Designing a minibinder for an archaeal DUF2769 domain-containing protein

The target is a DUF2769 domain-containing protein from Archaea.

Target sequence: MNKGLESKVPFIVENITRCMCPGCPVQTGSQCVNEKLGKLDEVMKNVSEGKAPKPEDVPGVYCSSGIAMCSDLDPSQVCICGSCAVWRDHNLVNGKPVYYFCQNGKAQ

Starting binder: GNSEHFSEKTLAVIRLILKQIKYFKKNGLSREDLIFQIVGQLKQYDDKLEKDELKELVEEFLDDVEDYDENAEKKAIDFMEKVLELEKKKANQ

Predicted complex (target, then binder):
């Protein structure tokens, strides 16, 4: 695979379902995120039926997809990636950025 | 202490660590998760710091601040001074 590295964290159902971002304080006050959360069950049903998940439909796994599209996040709040199985399983403590992927971009 | 000479970046990290402690206690998240959380915050602050050395300092700090009390900020400042000393040692290697 020589087209540059794929994302360090795969954007797949296992990681979407384990991601702690949907409950993260950084996102709690965002109406944009709240609207995406309201549609997330339908998105995941479509994925279980064979459609590829789209980062713009998932308010999470920013360690895979990069900076959040919602512009009303509050990065002064606590990022909780340390409690996230996806973060631990991919050793993101040793990567860059370490936290706040929604602001800082995908894991490298 | 040397709190008067901390950079804005260092002060921001101290505030985030205290918020993390408060958040984890309020939501019943484990001490082990909180240790990982604070270690990660410090790695973001300076990626030259080694996880295992940070973990030891974080464990000592959390024993010292086990309950959120009136001295928590002072204890966090003292903790960050130890982290900065560790950073200086690594810079000389």
């Amino acid at each position: 695979m020589n087209k540059g590295l794929e994302s360090k964290v795969p954007f797949i159902v296992e990681n979407i379902t384990r991601c702690m971002c949907p409950g993260c304080p950084v996102q709690t006050g965002s109406q944009c995120v709240n609207e995406k959360l309201g549609k997330l069950d339908e998105v995941m049903k479509n994925v279980s039926e064979g459609k590829a998940p789209k980062p713009e439909d998932v308010p999470g796994v920013y360690c895979s997809s990069g900076i959040a599209m919602c512009s009303d996040l509050d990065p002064s709040q606590v990022c909780i990636c340390g409690s996230c199985a996806v973060w631990r399983d991919h050793n993101l403590v040793n990567g860059k950025p370490v936290y706040y992927f929604c602001q800082n971009g995908k894991a490298q | 202490g040397n709190s008067e000479h901390f950079s804005e970046k260092t002060l921001a990290v101290i505030r985030l660590i205290l918020k993390q402690i408060k958040y984890f206690k309020k939501n019943g998240l484990s001490r082990e998760d909180l240790i990982f959380q604070i270690v990660g915050q410090l790695k973001q602050y300076d990626d030259k710091l080694e996880k295992d050395e940070l973990k030891e300092l974080v464990e000592e700090f959390l024993d010292d601040v086990e309950d959120y009390d009136e001295n928590a900020e002072k204890k966090a400042i003292d903790f960050m001074e130890k982290v900065l000393e560790l950073e200086k040692k690594k810079a000389n290697q």

Every structure and effect described here comes from computational prediction, and none has been measured.

Problem: The binder's Gln37, on helix 2, hydrogen-bonds to the backbone of target Cys79 and Gly82 and rests against Ile80, Gly82 and Tyr99. Does Q37I improve predicted binding over the starting design?

Solution: No, predicted binding declines, and the complex cannot be modelled reliably. An isoleucine side chain cannot form hydrogen bonds, and in this setting apparently nothing makes up for the loss.

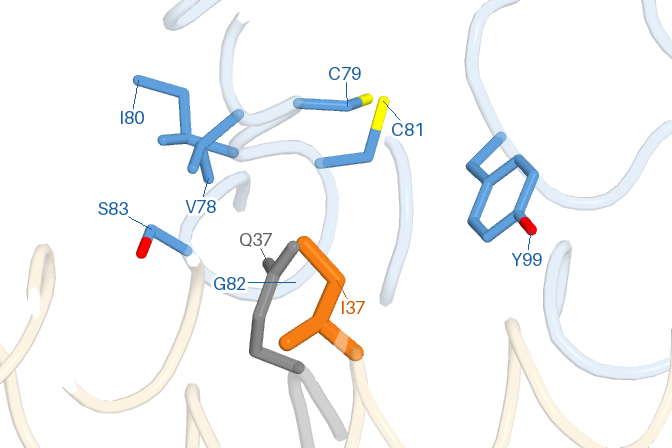
Q37I near target Cys79, Ile80, Gly82 and Tyr99, with the old side chain gray, the new one orange and the target's residues blue. These views use one predicted model apiece and draw its polar contacts as dashes; the text follows the consensus of the predictions, so the two can differ.

Problem: On binder helix 2, Phe36 lies against target Arg88 and Gln41 against target Tyr99. If we make F36K and Q41E, do we lose predicted affinity?

Solution: Yes, it falls, and the binder's placement becomes uncertain. Lysine may be repelled by Arg88, though either swap could be responsible.

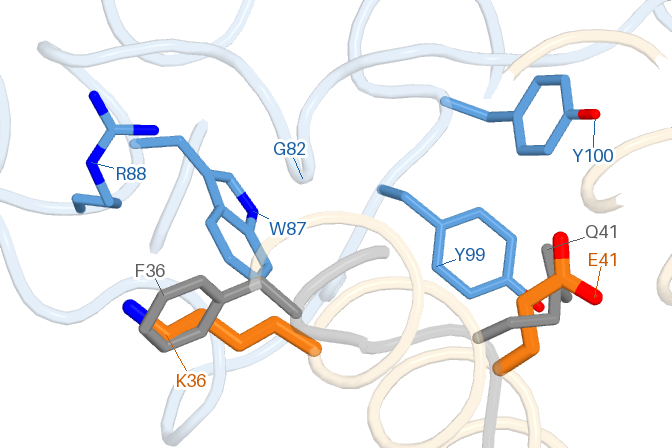
F36K and Q41E beside target Trp87, Arg88 and Tyr99.

Problem: The binder's Lys43, on helix 2, leans on target Val93 and Val98. Would the K43L variant be expected to bind better or worse?

Solution: Worse, with no dependable model of the complex. Leucine looks a natural partner for valines, but lysine's longer reach or its charge may matter here.

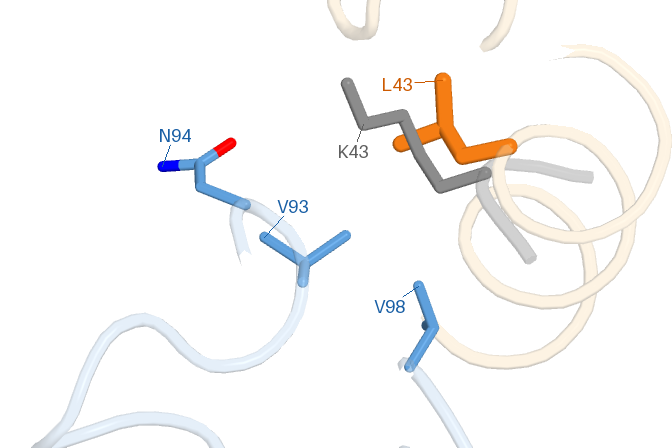
K43L near target Val93, Asn94 and Val98.

Problem: Binder Lys19, on helix 1, hydrogen-bonds to the backbone of target Ser76, as Gln37 does to that of Cys79 and Gly82. Are K19S and Q37S together bad news for binding?

Solution: Yes, the prediction is bad news, and it leaves the arrangement unresolved. Serine is probably too short to bridge these gaps, although the blame cannot be divided between the swaps.

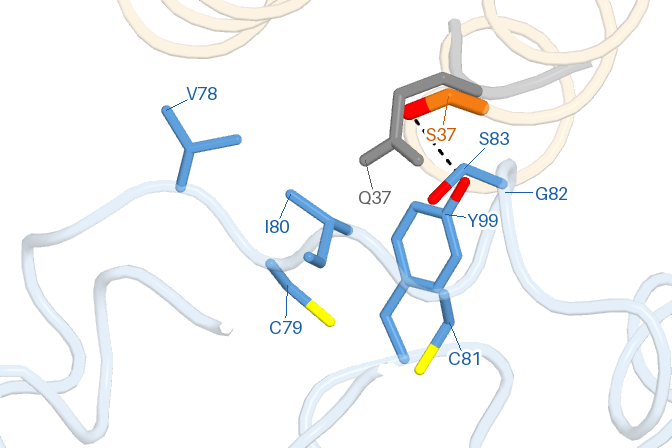
Q37S beside target Cys79, Ile80, Gly82 and Tyr99.

Problem: Leu54, on binder helix 3, has no lasting contact with the target. Is predicted binding tighter or looser after L54V?

Solution: Neither, really. Valine also stays clear of the target, which probably explains the tolerance. Binder Asp47 stops nestling against target Lys96 at no evident cost. The starting design remains the best design so far.

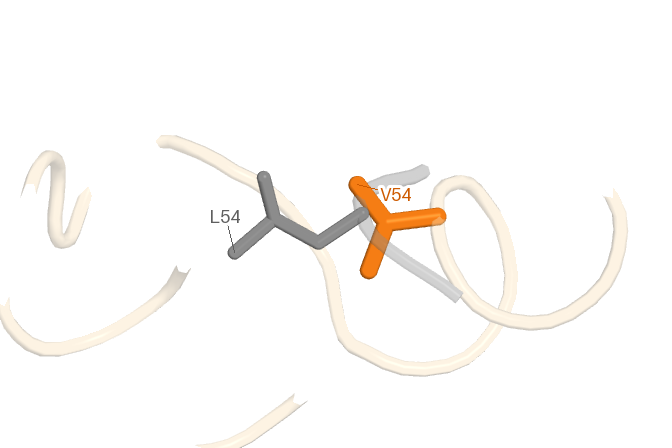
L54V, with no target residue close enough to draw.

Problem: Back at binder Gln37, with its bonds to the backbone of target Cys79 and Gly82, does Q37Y improve predicted binding?

Solution: No, it declines sharply, and no trustworthy complex emerges. A bulky ring probably cannot fit so close to the target's main chain.

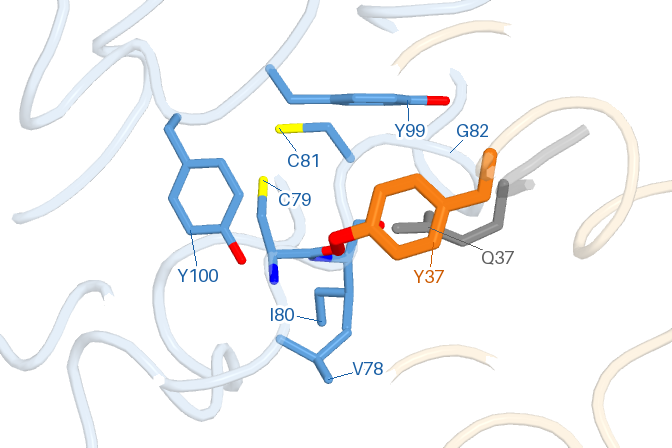
Q37Y among target Cys79, Ile80, Gly82 and Tyr99.

Problem: On binder helix 1, Leu16 only grazes target Ser76, Gln77 and Tyr100, while Lys19 bonds to the Ser76 backbone. If we make L16K and K19Q, do we lose predicted affinity?

Solution: No, we gain it. Lys16 takes over the hydrogen bond to Ser76, and Gln19 settles against target Val78. Both positions now engage this target loop, which may explain the gain, though neither swap can be credited alone. Both are carried forward in the best design so far.

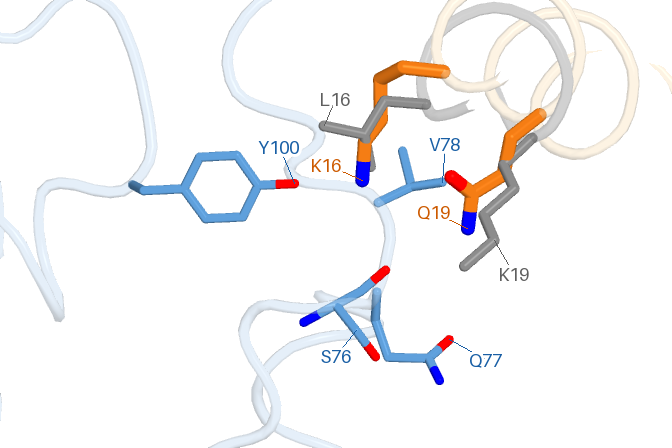
L16K and K19Q along target Ser76, Gln77, Val78 and Tyr100.

Problem: Binder Gln19 now rests on target Val78, and Gly40, on helix 2, just brushes target Trp87, Val93, Val98 and Tyr99. Would a variant with Q19M and G40Q be expected to bind better or worse?

Solution: Much worse, with no settled position for the binder. Glycine may leave the room that lets helix 2 approach closely, but the methionine could also be at fault.

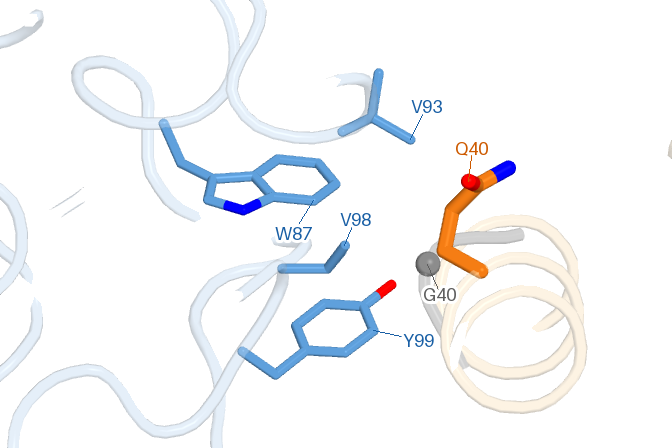
G40Q facing target Trp87, Val93, Val98 and Tyr99.

Problem: In the best design so far, Gln44 on helix 2 makes only glancing contact with target Val98 and Tyr99. Is Q44N bad news for binding?

Solution: Yes, it is predicted to be. Asparagine keeps only the faint contact with Val98. The same amide on a shorter stem probably falls short of Tyr99, though such light contacts are thin evidence.

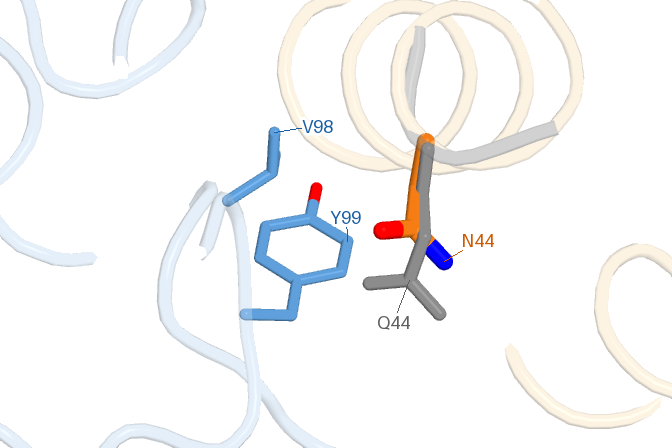
Q44N near target Val98 and Tyr99.

Problem: With Lys16 and Gln19 in place, binder Gln37 still bonds to the backbone of target Cys79 and Gly82. Is predicted binding tighter or looser after Q37I?

Solution: Much looser, and the complex is again unresolved. These two changes to helix 1 apparently do not offset the lost hydrogen bonds.

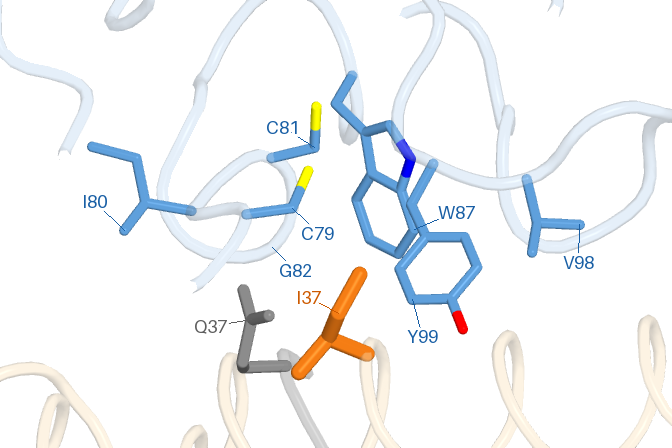
Q37I beside target Cys79, Ile80, Gly82 and Tyr99.

Problem: Binder Lys51, on helix 3, skims target Asn91 and Val93, while Gln37 holds the backbone of Cys79 and Gly82. Does combining Q37I with K51A improve predicted binding over the best design so far?

Solution: No, it declines, though less steeply than with Q37I alone. Ile37 sits against target Cys81, Gly82 and Tyr99, Ala51 grazes Asn94, and binder Gln41 gains contact with Tyr99. Isoleucine can evidently fit here, but the contacts do not show why K51A softens the loss.

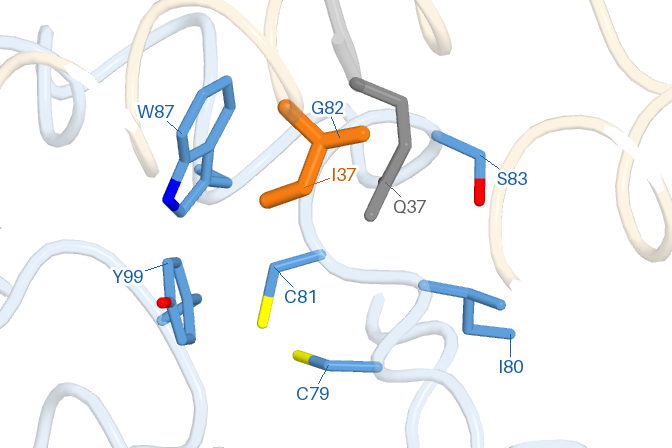
Q37I among target Cys81, Gly82, Ser83 and Tyr99.

Problem: Binder Gln41 hardly reaches target Tyr99 in the best design so far. If we make Q41L, do we lose predicted affinity?

Solution: Yes, it falls. Yet Leu41 presses against Tyr99, binder Tyr23 meets target Val78, and binder Gln20 and Asp33 gain hydrogen bonds to the target's Cys79 backbone and Ser83, respectively. These contacts do not explain the loss, a reminder that added contacts need not make a better design.

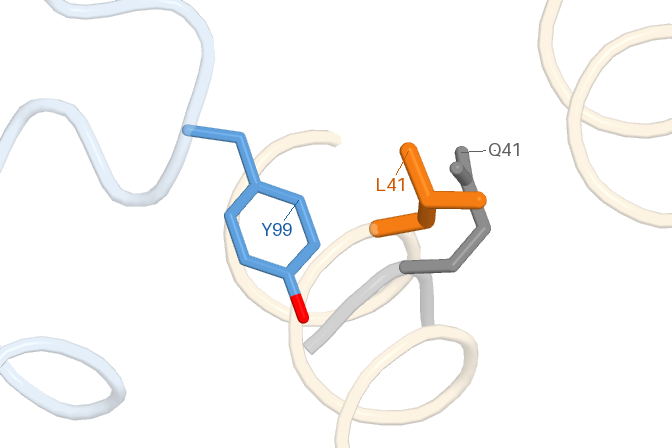
Q41L next to target Tyr99.

Problem: Binder Lys16 donates a hydrogen bond to the backbone of target Ser76. Would the K16F variant be expected to bind better or worse?

Solution: Far worse, and the binder cannot be placed with confidence. Phenylalanine cannot make that bond, and its rigid ring probably suits this polar stretch of loop poorly.

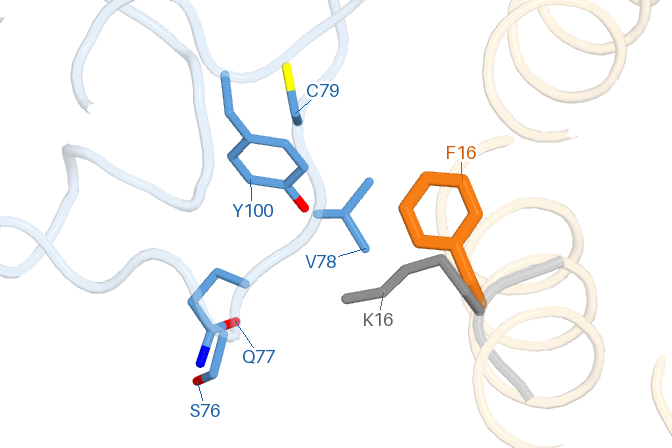
K16F near target Ser76, Gln77, Val78 and Tyr100.

Problem: Binder Phe36 lies against target Gly82 and Arg88. Is F36Y bad news for binding?

Solution: No, the prediction is neither good nor bad. Tyrosine keeps the same partners, suggesting that the ring does the work and the hydroxyl adds little. Phe36 stays.

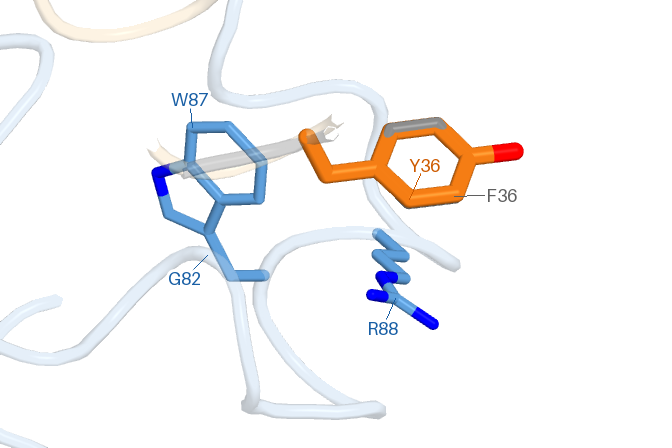
F36Y against target Gly82, Trp87 and Arg88.

Problem: On binder helix 2, Val39 lightly brushes target Val93, and Lys43 rests on it. Is predicted binding tighter or looser after V39A and K43H?

Solution: Much looser, with no reliable arrangement of the two proteins. Both swaps shorten side chains facing Val93 and may leave it uncovered, but their effects cannot be separated.

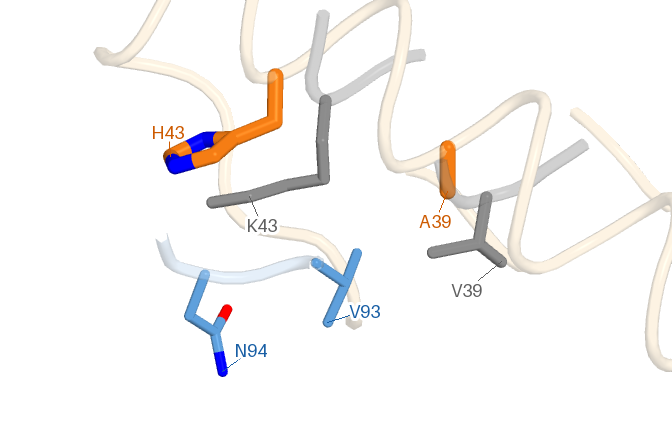
V39A and K43H near target Val93 and Asn94.

Problem: Binder Gln20, on helix 1, makes only faint contact with target Val78 and Tyr99. Does Q20A improve predicted binding?

Solution: Yes, it improves. Ala20 merely grazes Val78, but binder Gln41 now settles onto Tyr99. Removing a long, little-used side chain may let its neighbours fit more closely, and alanine also favors a helix. Q20A joins L16K and K19Q in the best design so far.

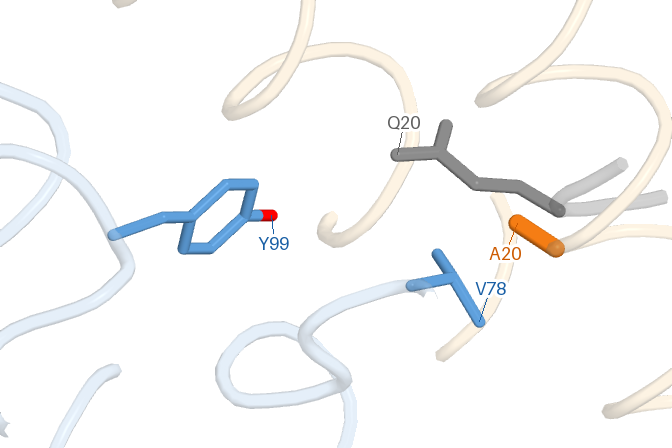
Q20A beside target Val78 and Tyr99.

Problem: In this updated design, binder Gln37 keeps its bonds to the backbone of target Cys79 and Gly82 and its contact with Ile80. If we make Q37S, do we lose predicted affinity?

Solution: Yes, it falls steeply. Ser37 hydrogen-bonds to target Tyr99, and binder Gln44 gains a bond to the Val98 backbone, but position 37 no longer engages Cys79, Ile80 or Gly82. Serine is probably too small to fill the site.

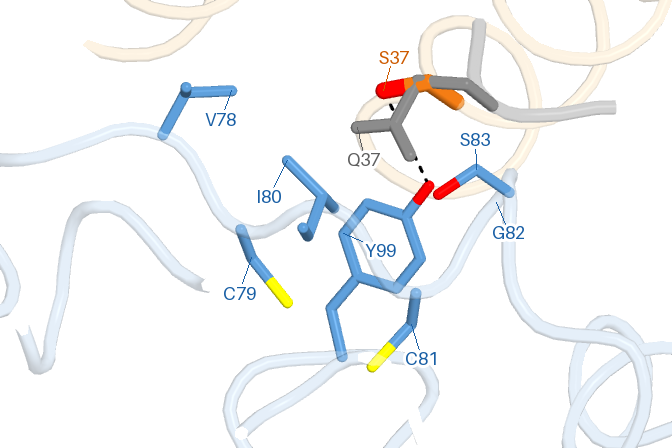
Q37S among target Cys79, Ile80, Gly82 and Tyr99.

Problem: Binder Lys43 still leans on target Val93. Would the K43E variant be expected to bind better or worse?

Solution: Much worse, without a dependable model of the complex. Glutamate both shortens the side chain and reverses its charge. Together with the leucine and histidine variants, this suggests a need for lysine's long hydrocarbon stem, its positive tip, or both.

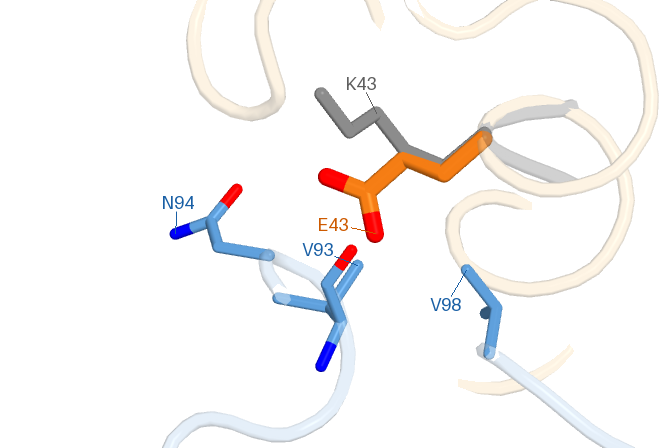
K43E near target Val93, Asn94 and Val98, with the variant laid onto the earlier design's pose.

Problem: With Ala20 present, binder Gln37 bonds to the backbone of target Cys79 and Gly82 and touches Ile80, Gly82 and Tyr99. Is Q37I bad news for binding?

Solution: No, this time the prediction is good news, and the swap is kept. Ile37 nestles against target Ile80, Gly82 and Ser83, retaining the hydrogen bond from its main chain to Tyr99. Binder Lys16 and Gln19 gain bonds to the backbone of target Pro75 and Val78, respectively. Binder Phe36 gains contact with Gly82, while Phe24 leaves Ser83.

The same swap fared far worse in a design that differed only by having Gln20. Alanine there may let the binder shift, so that nonpolar contact and new bonds from helix 1 outweigh what Gln37 supplied.

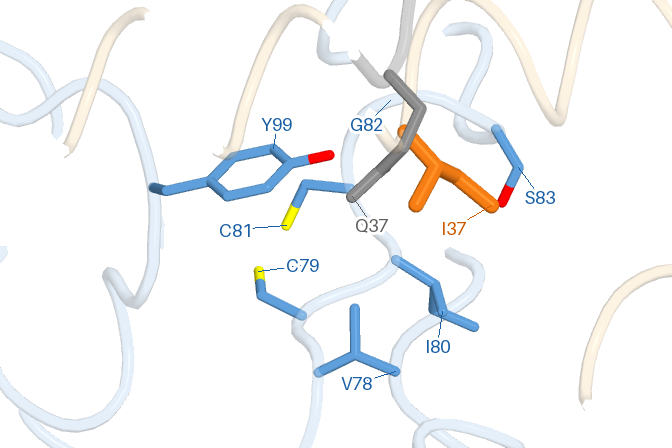
Q37I against target Ile80, Gly82, Ser83 and Tyr99.

This last variant, carrying L16K, K19Q, Q20A and Q37I, is the best overall. It is predicted to bind far better than the starting design, and its interface is modelled with confidence.

Final binder: GNSEHFSEKTLAVIRKILQAIKYFKKNGLSREDLIFIIVGQLKQYDDKLEKDELKELVEEFLDDVEDYDENAEKKAIDFMEKVLELEKKKANQ

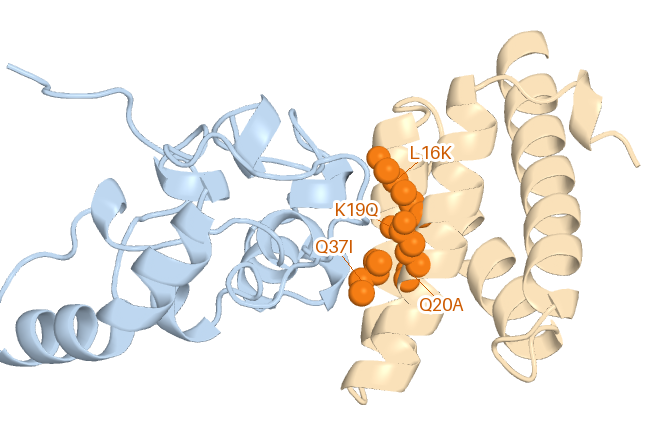
The whole final complex, with the target pale blue, the binder pale orange and the side chains that differ from the start as orange spheres.

The predictions favor a binder whose helix 1 offers long polar side chains to the target loop around Pro75 to Val78. Lys16 bonds to the Pro75 backbone and to Tyr100, and Gln19 to the Val78 backbone. A small residue is preferred at binder position 20, while Tyr23 covers target Pro25 and Ile80.

On helix 2, they favor a medium-sized residue at position 37, facing target Ile80 and Gly82: isoleucine when Ala20 accompanies it, otherwise glutamine. Position 36 takes an aromatic ring, phenylalanine or tyrosine, beside target Arg88. Gln41 and Gln44 serve target Tyr99, and Lys43 lies over Val93 and Val98. Binder Asp33 and Asp47 form salt bridges with target Arg88 and Lys96, although neither aspartate is varied here.

The predictions disfavor phenylalanine at binder position 16, serine or tyrosine at 37, leucine at 41, leucine or glutamate at 43, and asparagine at 44. Lysine at 36, glutamine at 40 and histidine at 43 are also suspect, though each appears only alongside another swap. Finally, they favor judging a swap with its neighbours in place, since a change on one helix can reverse what suits the next.